The starting design is a 113-residue nanobody modelled against a DUF3293 domain-containing protein from Nevskiaceae, possibly one domain of the full protein.

Target: MNIKIDRQKLEEAYNNTDYRVLLPRNALTLRIGEYDAAAESSLFKHCDIQESWAIITPCNPNSEKTDDDANLAALTRLRQELEVVGLRYFTAINQSPDGEWPEHGYLVADPEPAKAKALGRRYRQNAFVSGTKGEAPKLIWLL

Starting design: QVQLQESGGGLVQPGGSLRLSCAASGTPLSRDSPGWYRQAPGKERELVASIRLFGIIAYAESVEGRFTISRDNVKNTLYLQMNSLKPEDTAMYYCRDTLTDSWGQGTQVTVSS

Computed backbone of the complex, before any changes:
């Protein structure tokens, strides 16, 4: 069964999202398509990232508003999975421009691209955000 | 808890139109999770259309372009406008609010020549 979603409208929403990464003493805000060398340097240093990162949320699968307890359980499962496979992760909060519910997730340091995609698909996400050294953060589609 | 009641089903010829209504009471219908589902005899219940985050509307590919989901927040009612109906659209249609995991009792749509 195939589901049709207005991908252009969804992409617009993602592009207008603040992707916040919480660090011990501060927070960094990342945005798709906006390269900021100082923010990149700070992020890579504080998160000990060598090559790349992905921000993955398990919340609101299929972009469908989901109960808070179910989202919390999914967040716990993702954290445990990251710990089992030995990937470094940091708290991330995706905040929409509408003042809608923030979506919690994790910035994952140096994930293999296939692993990042597998995680996003497991939690039925439409897309996730990834960054590579020297490049602006970009949207990775899973549809 | 939200309580959901569907109406507007019936018998219609191929190519016809129907408008389903889902009246919600008890609490407001969720903004980002309500939808229409259907179940034909012997088949699993499937998504028809839903309203999701960011104003996104999801449609089953089989109904895209023919069906339109909408809502009236003042009346606390969800709608499904069904045009160009086909025999394959014959099913029991259910209103659901996924956030509360609430279902209506369903309304039958039968498309037959």
């Amino acid at each position: 069964m195939n589901i049709k979603i207005d991908r252009q409208k969804l992409e617009e929403a993602y592009n207008n999202t603040d992707y916040r990464v919480l660090l011990p003493r501060n927070a960094l805000t990342l945005r798709i398509g906006e390269y900021d060398a100082a923010a990149e340097s700070s992020l890579f240093k504080h998160c000990d990232i060598q090559e790349s990162w992905a921000i993955i949320t398990p919340c609101n699968p299929n972009s469908e508003k989901t109960d808070d307890d179910a989202n919390l359980a999914a967040l716990t499962r993702l954290r445990q999975e990251l710990e089992v496979v030995g990937l470094r992760y940091f708290t991330a909060i995706n905040q929409s421009p509408d003042g809608e519910w923030p979506e919690h997730g994790y910035l994952v340091a140096d994930p293999e691209p296939a692993k990042a995609k597998a995680l996003g698909r497991r939690y039925r996400q439409n897309a996730f955000v990834s960054g590579t050294k020297g490049e602006a953060p970009k949207l990775i589609w899973l549809l | 808890q939200v309580q959901l009641q569907e109406s507007g089903g019936g018998l219609v010829q191929p190519g016809g139109s129907l408008r389903l209504s889902c009246a919600a009471s008890g609490t407001p219908l969720s903004r980002d999770s309500p939808g229409w589902y259907r179940q034909a005899p012997g088949k699993e219940r499937e998504l028809v259309a839903s309203i999701r985050l960011f104003g996104i509307i999801a449609y089953a590919e089989s109904v895209e372009g023919r069906f339109t989901i909408s809502r009236d927040n003042v009346k606390n009612t969800l709608y499904l406008q069904m045009n160009s109906l086909k025999p394959e659209d014959t099913a029991m249609y259910y209103c659901r609010d996924t956030l509360t995991d609430s279902w209506g009792q369903g309304t039958q749509v039968t498309v037959s020549s």

Numbering is sequential along each chain. The binder's framework and CDR2 lie along target Met1 to Lys4, while CDR2 also meets the helix bearing Lys9, Leu10 and Ala13. All three CDRs touch the target loop from Asn60 to Asp67. The structures and binding effects described here are computed estimates, presumably reasonable but not measured. Each round alters the parent sequence, the best binder so far.

Round 1 makes R52M in CDR2, where Arg52 hydrogen-bonds to the backbone of target Asn62 and rests against target Glu64. The variant is predicted to underperform the parent sequence and is dropped. It has no reliable pose, perhaps because methionine cannot donate that hydrogen bond.

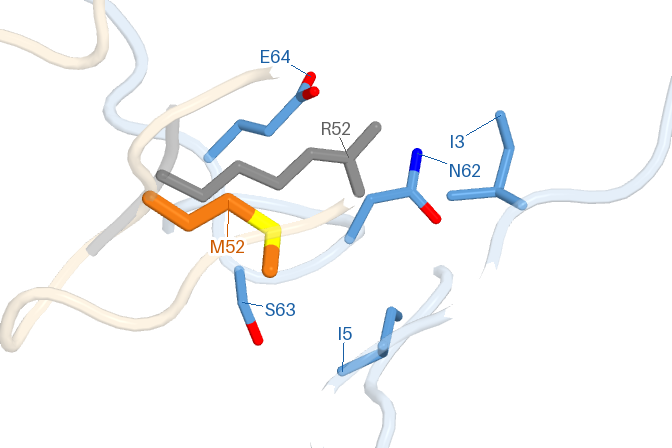
R52M near target Asn62, Ser63 and Glu64, with the old side chain gray, the new one orange and target residues blue. Dashes in these pictures mark polar contacts in a single prediction; only those that persist from model to model count as bonds in the text.

Round 2 tries Y59E in CDR2, where Tyr59 shares a backbone hydrogen bond with target Lys4. Modelled binding holds steady, and Tyr59 stays. Glu59 keeps the bond, although binder Asp32 loses its own to target Lys65. The tyrosine ring apparently contributes little.

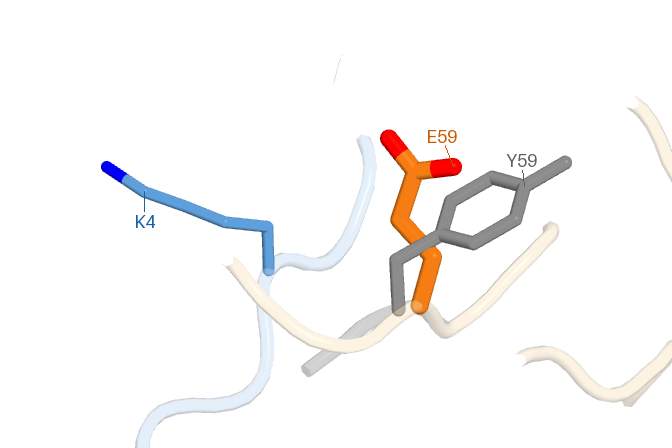
Y59E beside target Lys4.

Round 3 introduces L99I in CDR3, where Leu99 lies against target Lys65, Thr66 and Asp67. A loss in affinity is expected, so leucine remains. The variant cannot be placed with confidence; branching next to the backbone may fit this loop poorly.

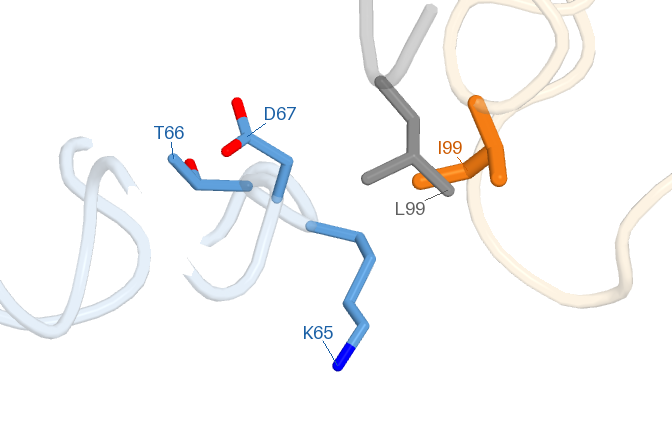
L99I beside target Lys65, Thr66 and Asp67.

In round 4, T98A shortens a CDR3 residue that contacts target Glu64. We see steady predicted binding, and the parent sequence stands. Ala98 only grazes that glutamate, suggesting the contact matters little here.

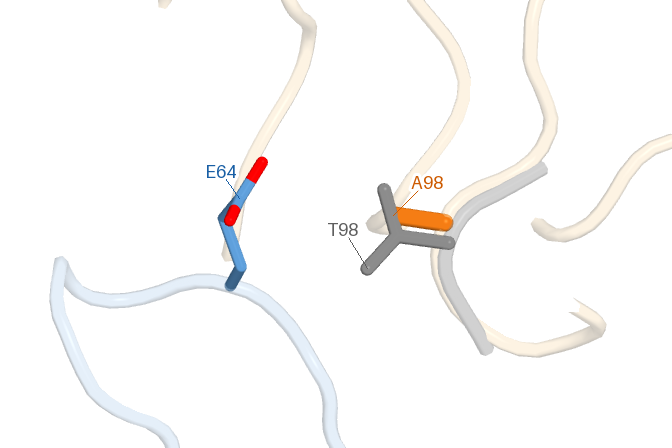
T98A beside target Glu64.

Round 5 makes L99T, again replacing the leucine against target Lys65 to Asp67. It is computed to underperform the parent sequence and is discarded. No dependable pose emerges, and the shorter, polar threonine probably covers less of the loop.

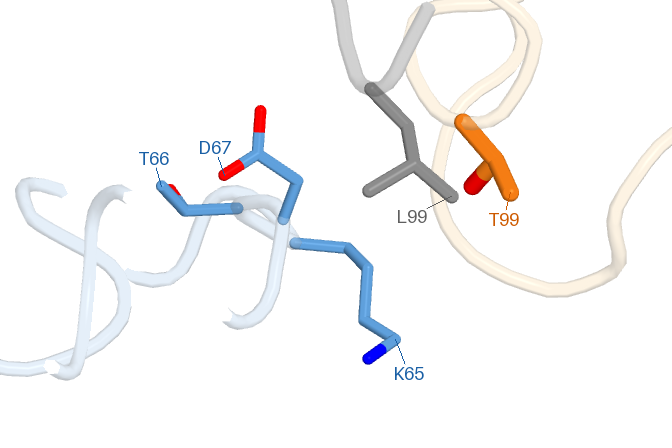
L99T beside target Lys65, Thr66 and Asp67.

Round 6 tries Y59W at the tyrosine whose backbone pairs with target Lys4. Modelled binding rises sharply, and the change is carried forward. Trp59 retains the hydrogen bond and spreads over target Lys4, Ile5 and Asp6. Binder Ile56 now reaches target Ile5, and binder Ile57 forms a backbone bond with target Asp6, while binder Glu64 leaves target Lys4. The broad indole likely steadies this target strand, extending the backbone pairing.

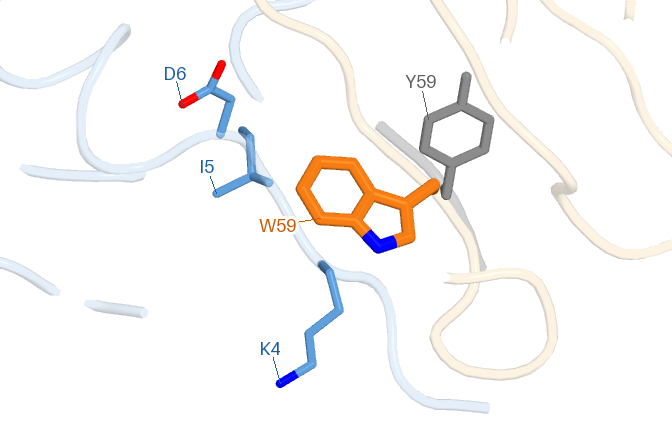
Y59W beside target Lys4, Ile5 and Asp6.

Round 7 combines R52F+W59Y, replacing the arginine against target Asn62 to Glu64 and the tryptophan against target Lys4 to Asp6. A large loss in affinity is predicted, and neither change is kept. The pose is uncertain. Earlier rounds suggest that both changes cost something, but their shares cannot be separated.

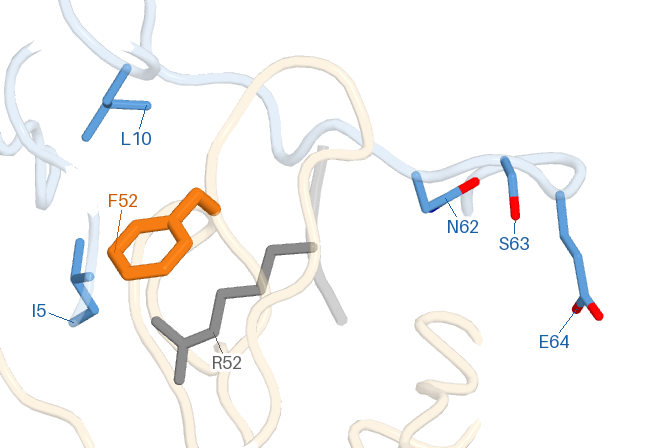
R52F near target Asn62, Ser63 and Glu64.

Round 8 introduces F54Y+I57L in CDR2. Phe54 touches target Leu10, Ala13 and Trp101, and Ile57 pairs with the backbone of target Asp6. Predicted binding is about the same, so the pair is not adopted. Tyr54 keeps the helix contacts but not Trp101. Leu57 preserves the backbone bond, which presumably depends little on the side chain.

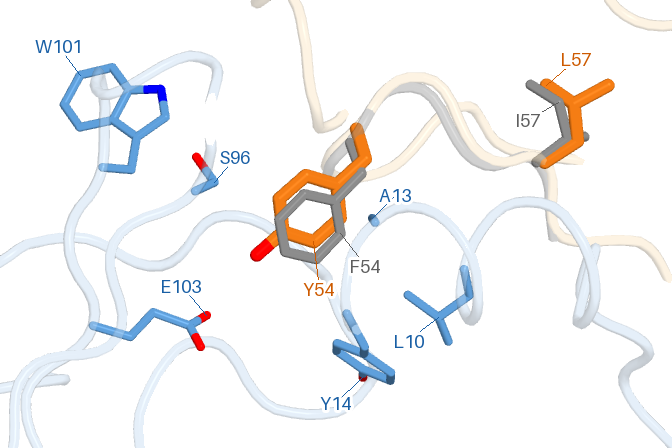
F54Y+I57L with target Leu10, Ala13 and Trp101.

Round 9 makes F54Y+I56V, changing the same phenylalanine and the isoleucine that meets target Ile5, Lys9 and Leu10. The pair is predicted to outperform the parent sequence and replaces it. Tyr54 again contacts target Leu10 and Ala13, Val56 adds target Asp6 to the existing contacts, and binder Leu53 loses target Glu64. Valine may fit more neatly between strand and helix, but neither change is tested alone.

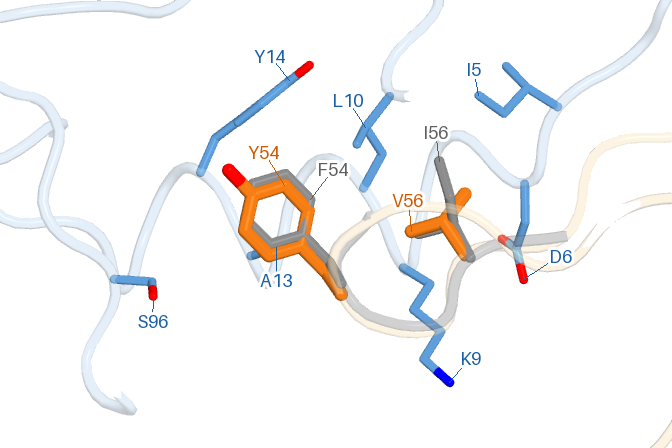
F54Y+I56V with target Ile5, Asp6, Lys9, Leu10 and Ala13.

Round 10 tries Y54S at the ring resting on target Leu10 and Ala13. Modelled binding drops steeply, and Tyr54 is retained. There is no trustworthy pose; serine is probably too small and polar to cover this hydrophobic patch.

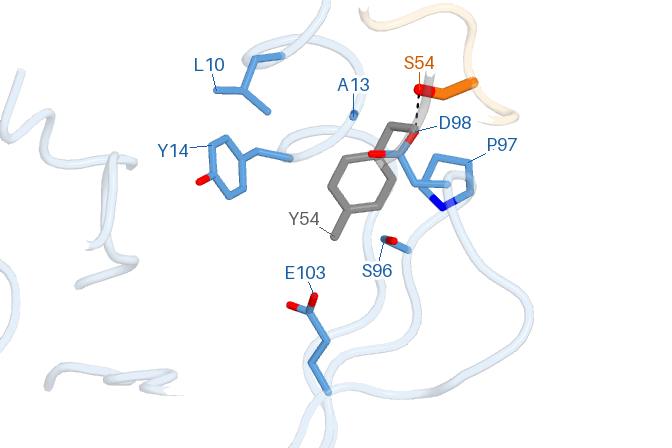
Y54S near target Leu10, Ala13 and Tyr14.

Round 11 introduces G55L in CDR2, where the Gly55 backbone hydrogen-bonds to target Lys9. The binder is expected to lose much affinity, so the change is rejected. Its placement is unresolved, but a bulky nonpolar group may be ill suited beside the charged lysine.

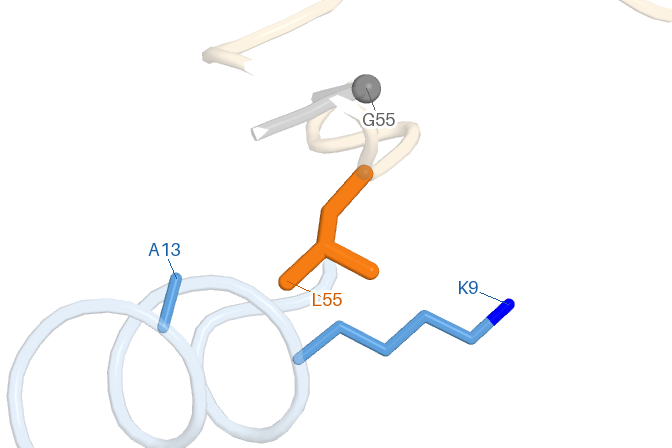
G55L near target Lys9 and Ala13.

Round 12 applies L99T to the current parent sequence, in which Leu99 leans on target Lys65. We see looser predicted binding, and leucine stays. Thr99 scarcely reaches that lysine, consistent with a need for a longer side chain. New contacts from binder Arg31 to target Trp101 and from binder Leu53 to target Glu64 apparently do not compensate.

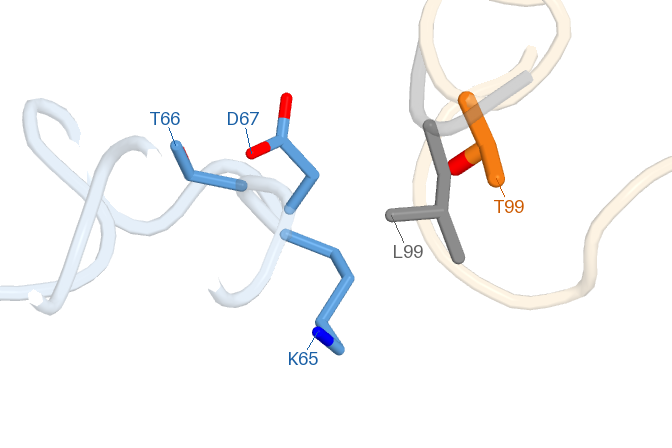
L99T with target Lys65, Thr66 and Asp67.

Round 13 makes S33R in CDR1, where Ser33 brushes target Glu64 and Lys65. It is computed to fall far below the parent sequence and is dropped. No convincing pose results. Arginine could in principle pair with the glutamate, but may instead crowd the loop or repel the lysine.

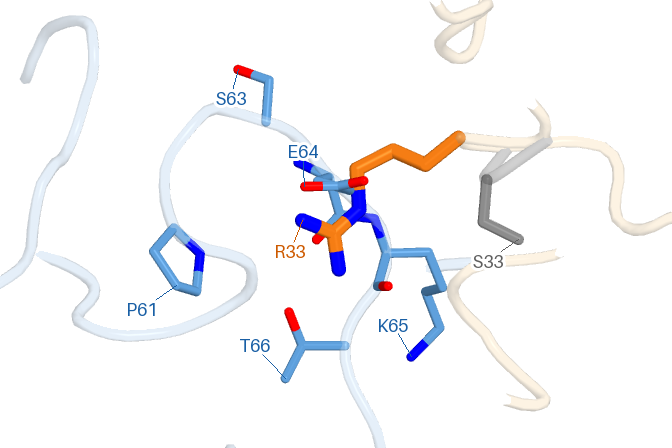
S33R laid onto the earlier pose, near target Glu64 and Lys65.

Round 14 tries V56Q at the valine set among target Ile5, Asp6, Lys9 and Leu10. Modelled binding falls sharply, and Val56 remains. The complex is poorly defined, plausibly because a longer, polar side chain is costly to bury against isoleucine and leucine.

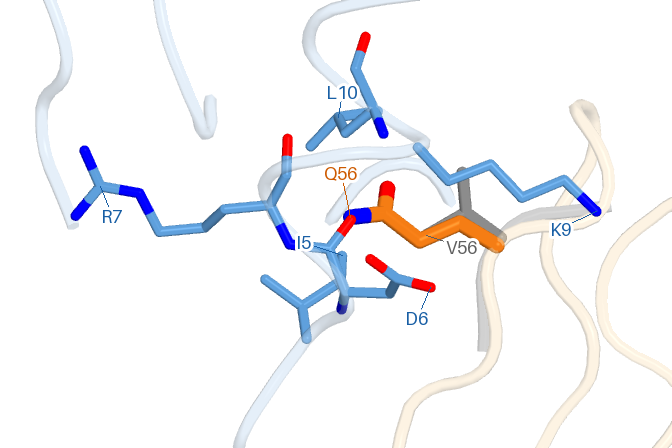
V56Q laid onto the earlier pose, near target Ile5, Asp6, Lys9 and Leu10.

Round 15 introduces R31W in CDR1, where Arg31 lightly touches target Asp98, Glu100 and Trp101. A loss in affinity is predicted, so arginine is kept. Trp31 finds no stable partner, although binder Leu53 regains target Glu64. A positive charge may help near these acidic residues even without close contact.

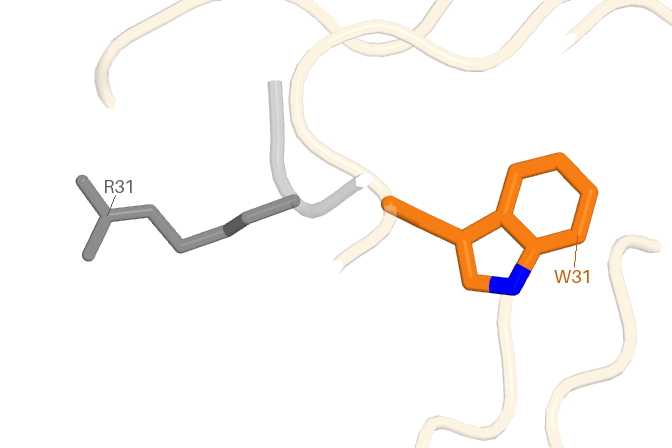
R31W with the old binder laid onto the new pose and no target residue near enough to draw.

In round 16, W59D replaces the indole lying over target Lys4, Ile5 and Asp6. We see much looser predicted binding, and Trp59 stays. No pose can be assigned with confidence, but aspartate presumably lacks the surface to cover this strand.

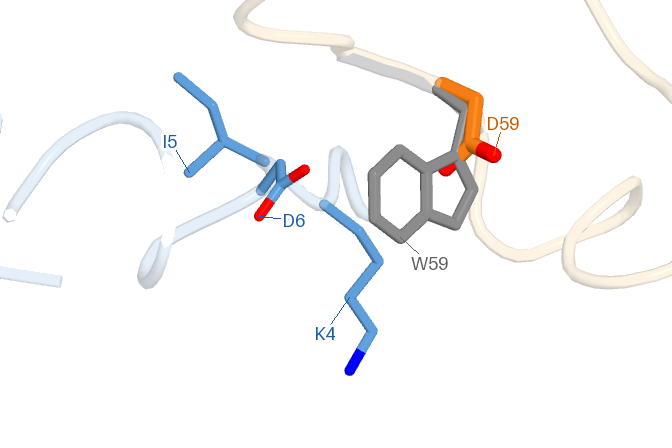
W59D laid onto the earlier pose, beside target Lys4, Ile5 and Asp6.

Round 17 makes G55D at the glycine whose backbone bonds to target Lys9. The variant is predicted to outperform the parent sequence and takes its place. Asp55 makes only glancing contact with Lys9, while binder Ser33 settles against target Lys65. Charge attraction to Lys9 could explain why aspartate fares better than leucine, although the contacts alone do not account for the gain.

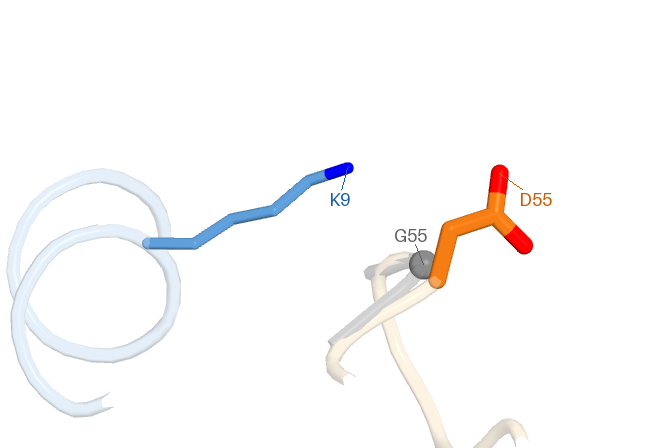
G55D beside target Lys9.

Round 18 tries L53P in CDR2. Leu53 contacts target Asn60, Ser63, Lys65 and Trp101 and shares a backbone hydrogen bond with Ser63. Modelled binding drops, and the change is discarded. Pro53 keeps only Trp101, and binder Tyr54, Val56 and Thr98 lose target Leu10, Asp6 and Glu64, respectively. Proline's constrained backbone and missing amide hydrogen probably disturb how CDR2 sits.

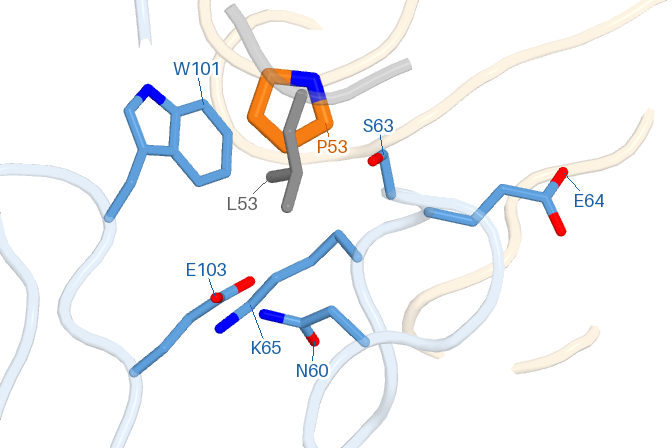
L53P near target Asn60, Ser63, Lys65 and Trp101.

The best design is that of round 17, which carries F54Y+G55D+I56V+Y59W. It is predicted to bind far better than the starting design, with a confidently modelled interface.

Final design: QVQLQESGGGLVQPGGSLRLSCAASGTPLSRDSPGWYRQAPGKERELVASIRLYDVIAWAESVEGRFTISRDNVKNTLYLQMNSLKPEDTAMYYCRDTLTDSWGQGTQVTVSS

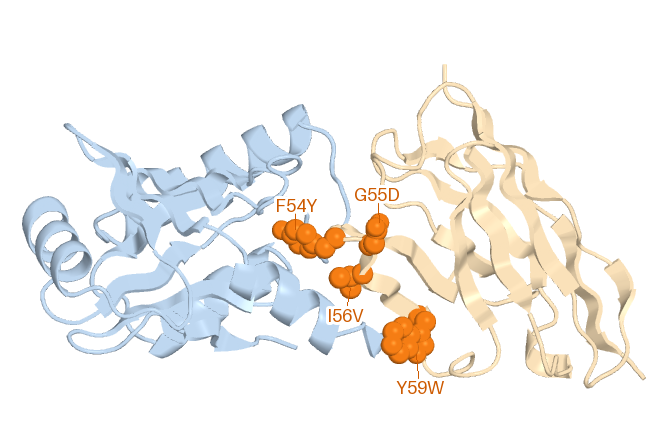
The final complex, with the target pale blue, the binder pale orange and side chains that differ from the start as orange spheres.

The predictions favor a binder whose CDR2 bridges the target's N-terminal strand, the adjoining helix and the loop around Ser63. Along the strand, they favor backbone pairing from binder positions 57, 59 and 61, with tryptophan at 59 giving the largest gain. At the helix, they favor an aromatic ring at binder position 54, aspartate at 55 and a compact hydrophobic residue at 56. The target loop is best served by binder Arg52, Leu53 and Leu99, with a small residue at 33, while binder Arg31 pairs with target Glu100.

The predictions disfavor small or polar replacements for binder Tyr54, Val56 and Trp59, as well as leucine at 55, arginine at 33, proline at 53, β-branched residues at 99, and hydrophobic replacements for Arg31 or Arg52.